Engineer: What are we starting from? The target is human CHCHD7: MPSVTQRLRDPDINPCLSESDASTRCLDENNYDRERCSTYFLRYKNCRRFWNSIVMQRRKNGVKPFMPTAAERDEILRAVGNMPY

The starting antibody Fv is: VH: EVQLVESGAEVKKPGSSVKVSCKASGGTFSDYAISWVRQAPGQGPEWMGMIIPIFNTAKYAQKFQGRVTITADDFAGTVYMELSSLRSEDTAMYYCAREDWSPYYYMDVWGKGTTVTVSS VL: QSVLTQPPSVSAAPGQKVTISCSGSSSNIGNYYVSWYQQLPGTAPKLLIYDNNKRPSGIPDRFSGSKSGTSATLGITGLQTGDEANYYCGTWDRSLSAGVVFGGGTKLTVL

Analyst: The structures are modelled, so every effect on binding is a prediction, not a measurement. Numbering is sequential along each chain.

Heavy-chain Phe55 and Trp101 rest against target Phe41 and Tyr44. Heavy-chain Thr57 and Lys59 join light-chain Trp92 around target Tyr32, while heavy-chain Glu99 forms a salt bridge with target Arg34.

Engineer: Would heavy-chain Met50Leu, Trp101Phe, Ser102Trp and Tyr105Ile improve on that?

Analyst: No, the prediction is a lateral change, so we keep the start. Phe101 preserves the aromatic packing in CDR-H3, and neighbouring Trp102 spreads over target Ser38, Phe41, Leu42 and Lys45. Heavy-chain Ile105, however, loses tyrosine's hydrogen bond to target Arg34. Gains and losses may cancel.

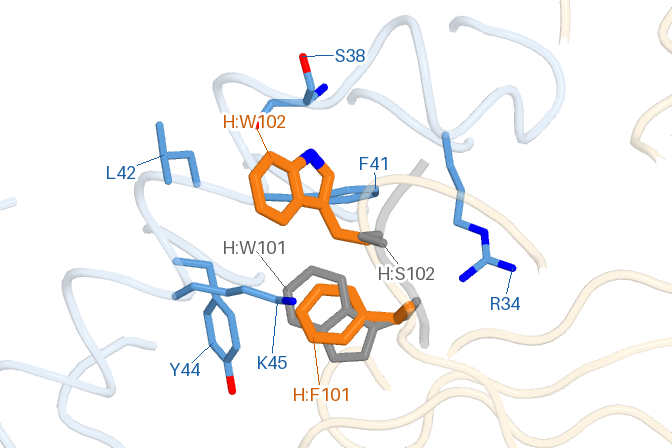
Heavy-chain Trp101Phe and Ser102Trp near target Phe41, Tyr44 and Lys45, with old side chains gray, new ones orange and target residues blue. Each close-up shows one of several predicted models, with close polar atoms joined by dashes; a bond that most other predictions lack is treated as absent in the text.

Engineer: With heavy-chain Ile54Met, Asn56Gly and Pro103Arg, plus light-chain Asn31Lys and Tyr32Asn, would it hold more firmly?

Analyst: Yes, more firmly in the model, making this the best design so far. Heavy-chain Arg103 trades proline's packing on target Glu35 and Ser38 for a backbone hydrogen bond to target Arg34, and heavy-chain Asp100 gains one too. The other substituted positions shed contacts. Removing proline may free the loop's backbone, but this trial isolates no substitution.

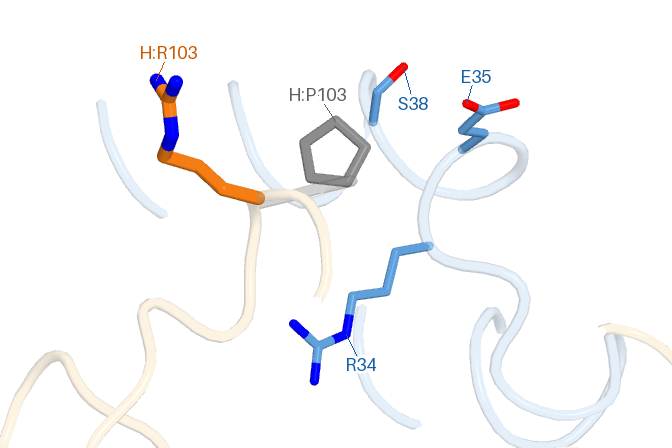
Heavy-chain Pro103Arg near target Arg34, Glu35 and Ser38.

Engineer: Would you expect heavy-chain Glu99Asp and Arg103Lys to destabilise the complex?

Analyst: No, predicted stability stays about the same, and neither is kept. Both preserve charge, and the salt bridge and backbone bond to target Arg34 survive.

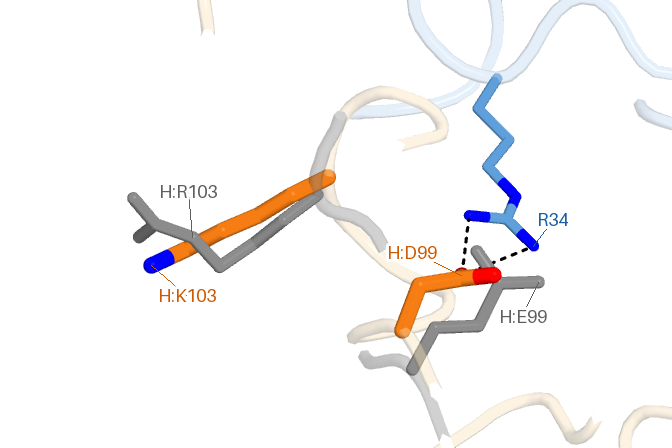
Heavy-chain Glu99Asp and Arg103Lys near target Arg34.

Engineer: If it carried heavy-chain Arg103Lys with light-chain Ser35His and Ser97Tyr, would binding get stronger?

Analyst: No, it is predicted to weaken, so we drop them. Heavy-chain Lys103 now sits near target Lys45, where like charges may repel, and both it and heavy-chain Asp100 lose their backbone bonds to target Arg34. Neither light-chain position makes lasting contact, though either could act indirectly.

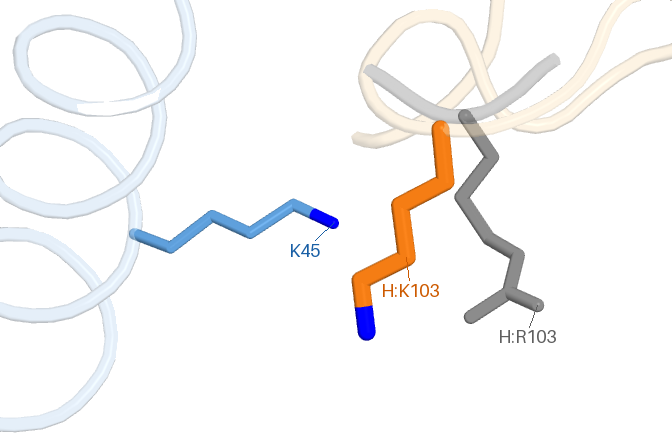
Heavy-chain Arg103Lys near target Lys45.

Engineer: Do heavy-chain Ser102Gln and Arg103Glu weaken binding?

Analyst: Yes, predicted binding falls sharply, and both are discarded. Beforehand, heavy-chain Ser102 touches target Phe41 and hydrogen-bonds to target Lys45. A longer side chain or the adjacent charge reversal might disrupt that fit, but the variant's placement is too uncertain to tell.

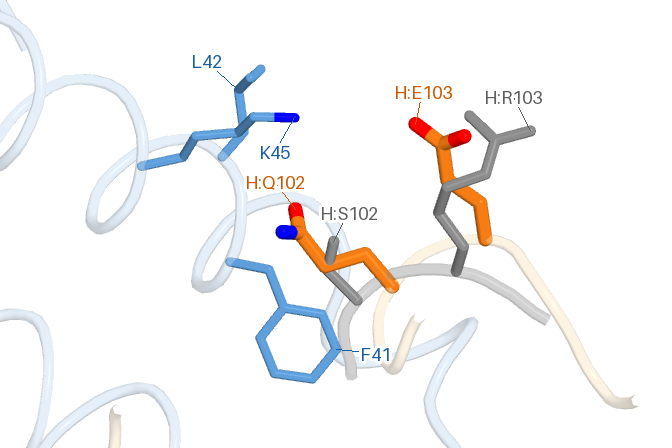
Heavy-chain Ser102Gln and Arg103Glu with target Phe41, Leu42 and Lys45.

Engineer: Are heavy-chain Met54Ile and Met107Phe, with light-chain Ser97Tyr, likely to hurt the interaction?

Analyst: No, they are expected to help, and all carry forward. The restored heavy-chain Ile54 nestles against target Tyr44, which methionine only grazes. Its branched shape may fit better, although the other substitutions could contribute without steadily touching the target.

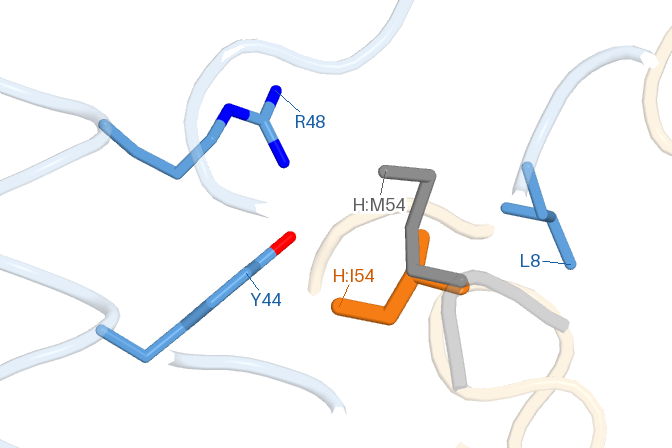
Heavy-chain Met54Ile near target Leu8, Tyr44 and Arg48.

Engineer: Would heavy-chain Arg103Lys with light-chain Ser35Asn improve the best design so far?

Analyst: No, it is a sideways move in the model, and we leave it. The lysine keeps the backbone bond to target Arg34, while light-chain position 35 stays off the interface. Heavy-chain framework contacts near target Val4 and Arg7 rearrange.

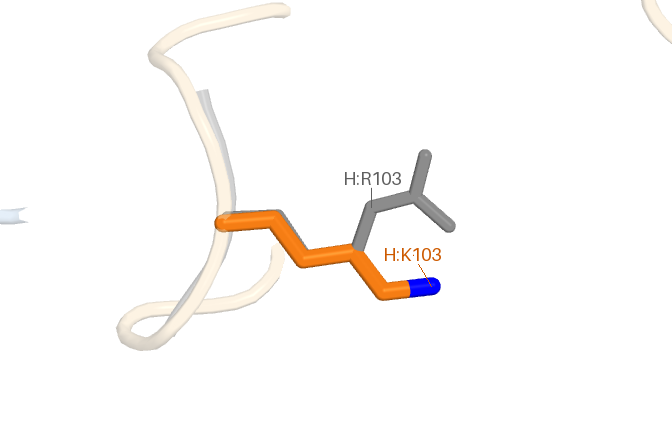
Heavy-chain Arg103Lys, with no target residue close enough to draw.

Engineer: With light-chain Lys31Asn alone, would it hold more firmly?

Analyst: No, the predicted hold is about as firm as before, so lysine stays. Neither residue steadily engages the target. A backbone bond to target Arg34 moves from heavy-chain Arg103 to its neighbour Tyr104.

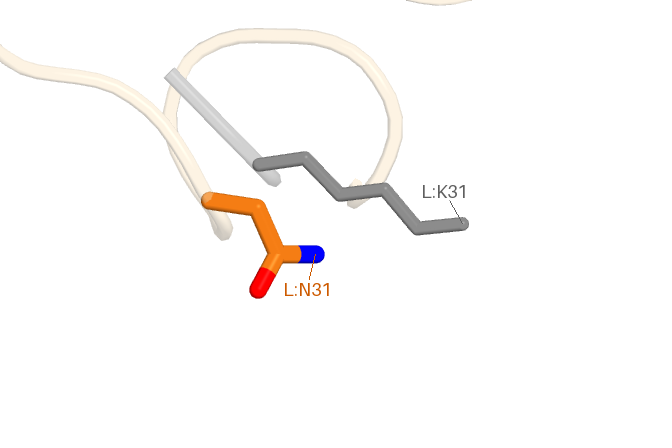
Light-chain Lys31Asn, with no target residue close enough to draw.

Engineer: Would heavy-chain Thr57Asn and Tyr105Asp destabilise the complex?

Analyst: No, computed stability is similar, and neither is adopted. Heavy-chain Asn57 retains the hydrogen bond to target Tyr32. Heavy-chain Asp105 replaces tyrosine's packing on target Arg34 with a salt bridge, but heavy-chain Glu99 loses its own, suggesting an exchange of partners without net gain.

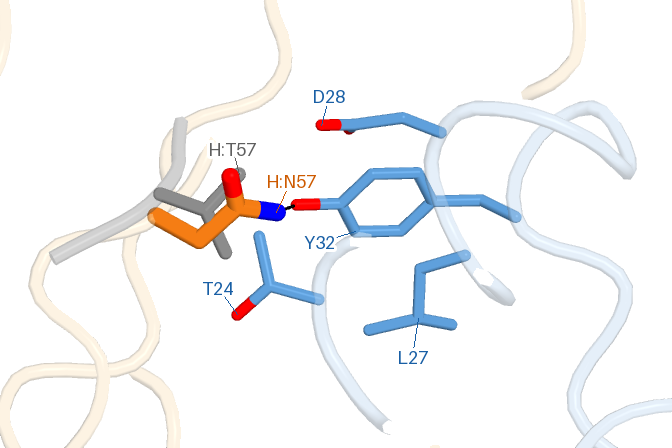
Heavy-chain Thr57Asn near target Thr24 and Tyr32.

Engineer: If it carried heavy-chain Glu99Asp, Arg103Lys and Tyr104Trp, would binding get stronger?

Analyst: Yes, it is predicted to strengthen, and this becomes the best design so far. The bonds to target Arg34 persist, while heavy-chain Trp104 lies against target Glu35 without tyrosine's hydrogen bond. The first two substitutions are neutral together in an earlier design, which points tentatively to the larger ring, but the contacts don't explain the gain.

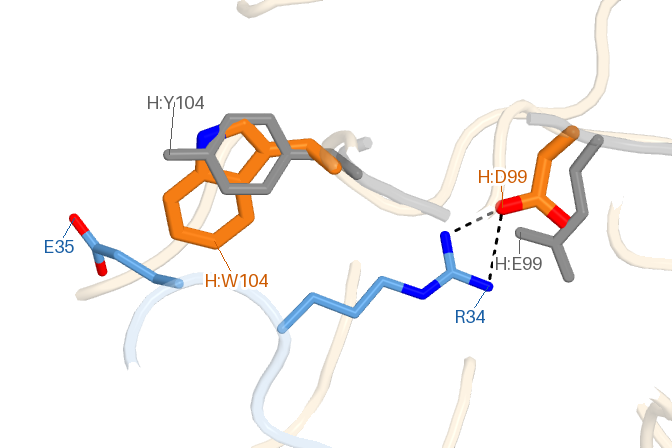
Heavy-chain Tyr104Trp and Glu99Asp near target Arg34 and Glu35.

Engineer: Does heavy-chain Lys59His weaken binding?

Analyst: No, modelled binding looks unaffected, and we retain lysine. Histidine still leans on target Tyr32 but loses the hydrogen bond to target Asn31, suggesting that bond is dispensable.

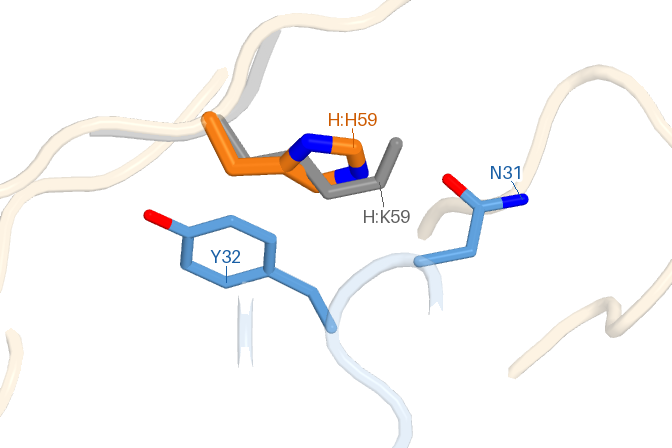
Heavy-chain Lys59His near target Asn31 and Tyr32.

Engineer: Are light-chain Lys31Asn and Asn32His likely to hurt?

Analyst: No, the predicted interaction stays much the same, so neither carries forward. Both positions start without steady contact, and the histidine only brushes target Asp33, probably too lightly to matter.

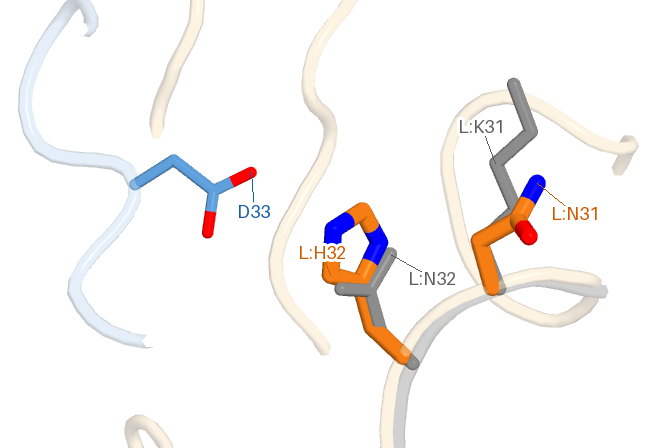
Light-chain Lys31Asn and Asn32His near target Asp33.

Engineer: Would switching to heavy-chain Trp101Lys and Ser102Val be an improvement?

Analyst: No, it is a large predicted setback, and we discard it. Lysine loses tryptophan's packing against target Phe41, Tyr44 and Lys45, and puts a positive charge beside that last residue. Valine lacks serine's hydroxyl for bonding to target Lys45. The binder shifts, and heavy-chain Thr57 loses contact with target Thr24 and Tyr32. Either substitution could be responsible.

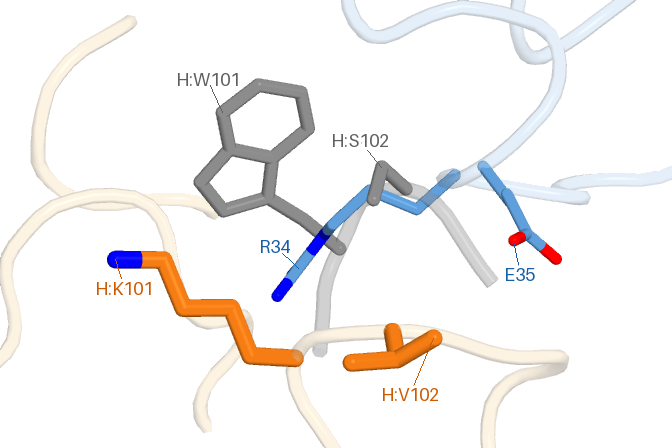
Heavy-chain Trp101Lys and Ser102Val near target Arg34 and Glu35, with the old binder laid onto the new pose.

Engineer: With heavy-chain Ser30Tyr and Asp99Glu, plus light-chain Lys31Asn, would it hold more firmly?

Analyst: No, less firmly by prediction, so these are dropped. The tyrosine reaches target Arg48, the glutamate keeps the bridge to target Arg34, and the asparagine makes no steady contact. These contacts don't account for the decline.

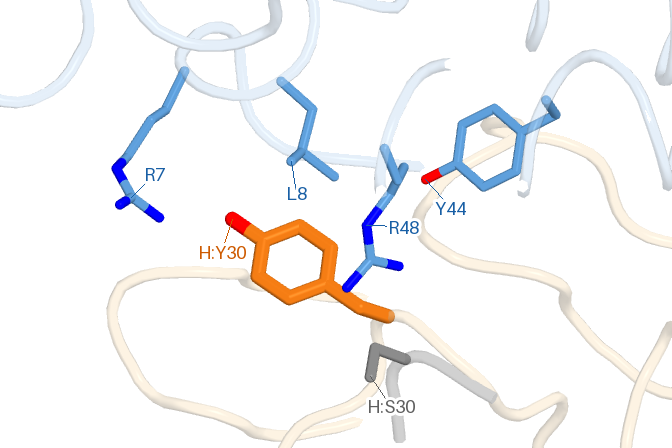
Heavy-chain Ser30Tyr near target Tyr44 and Arg48.

Engineer: Which design comes out best overall?

Analyst: The one from the Tyr104Trp trial, predicted to be far better than the start. It carries heavy-chain Asn56Gly, Glu99Asp, Pro103Lys, Tyr104Trp and Met107Phe, with light-chain Asn31Lys, Tyr32Asn and Ser97Tyr.

Its sequence is: VH: EVQLVESGAEVKKPGSSVKVSCKASGGTFSDYAISWVRQAPGQGPEWMGMIIPIFGTAKYAQKFQGRVTITADDFAGTVYMELSSLRSEDTAMYYCARDDWSKWYYFDVWGKGTTVTVSS VL: QSVLTQPPSVSAAPGQKVTISCSGSSSNIGKNYVSWYQQLPGTAPKLLIYDNNKRPSGIPDRFSGSKSGTSATLGITGLQTGDEANYYCGTWDRSLYAGVVFGGGTKLTVL

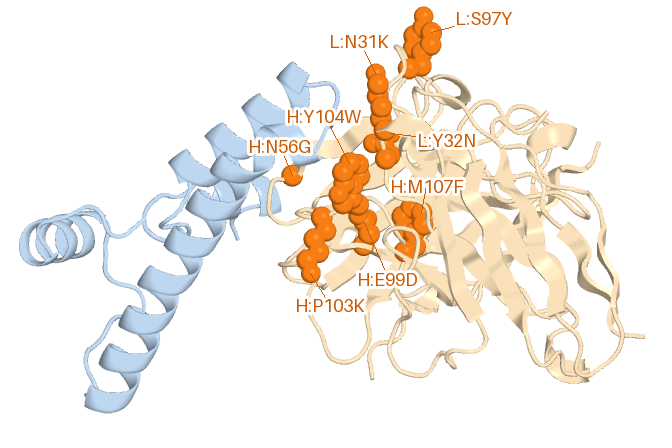
The final complex, with the target pale blue, the binder pale orange and side chains that differ from the start as orange spheres.

Engineer: What does this target want from a binder?

Analyst: The predictions favor aromatic rings at heavy-chain 55 and 101 against target Phe41 and Tyr44. Around target Tyr32, they favor a hydrogen-bonding side chain at heavy-chain 57, with packing from heavy-chain 59 and light-chain Trp92. Target Arg34 takes an acidic partner at heavy-chain 99 and hydrogen bonds from the CDR-H3 backbone. The best design also sets heavy-chain Trp104 against target Glu35, and light-chain Arg94 against target Asp33 and Glu35.

The improved designs all have serine at heavy-chain 102 and arginine or lysine at 103. The predictions argue most strongly against heavy-chain Trp101Lys with Ser102Val, and Ser102Gln with Arg103Glu, both of which alter the charge and shape of this loop.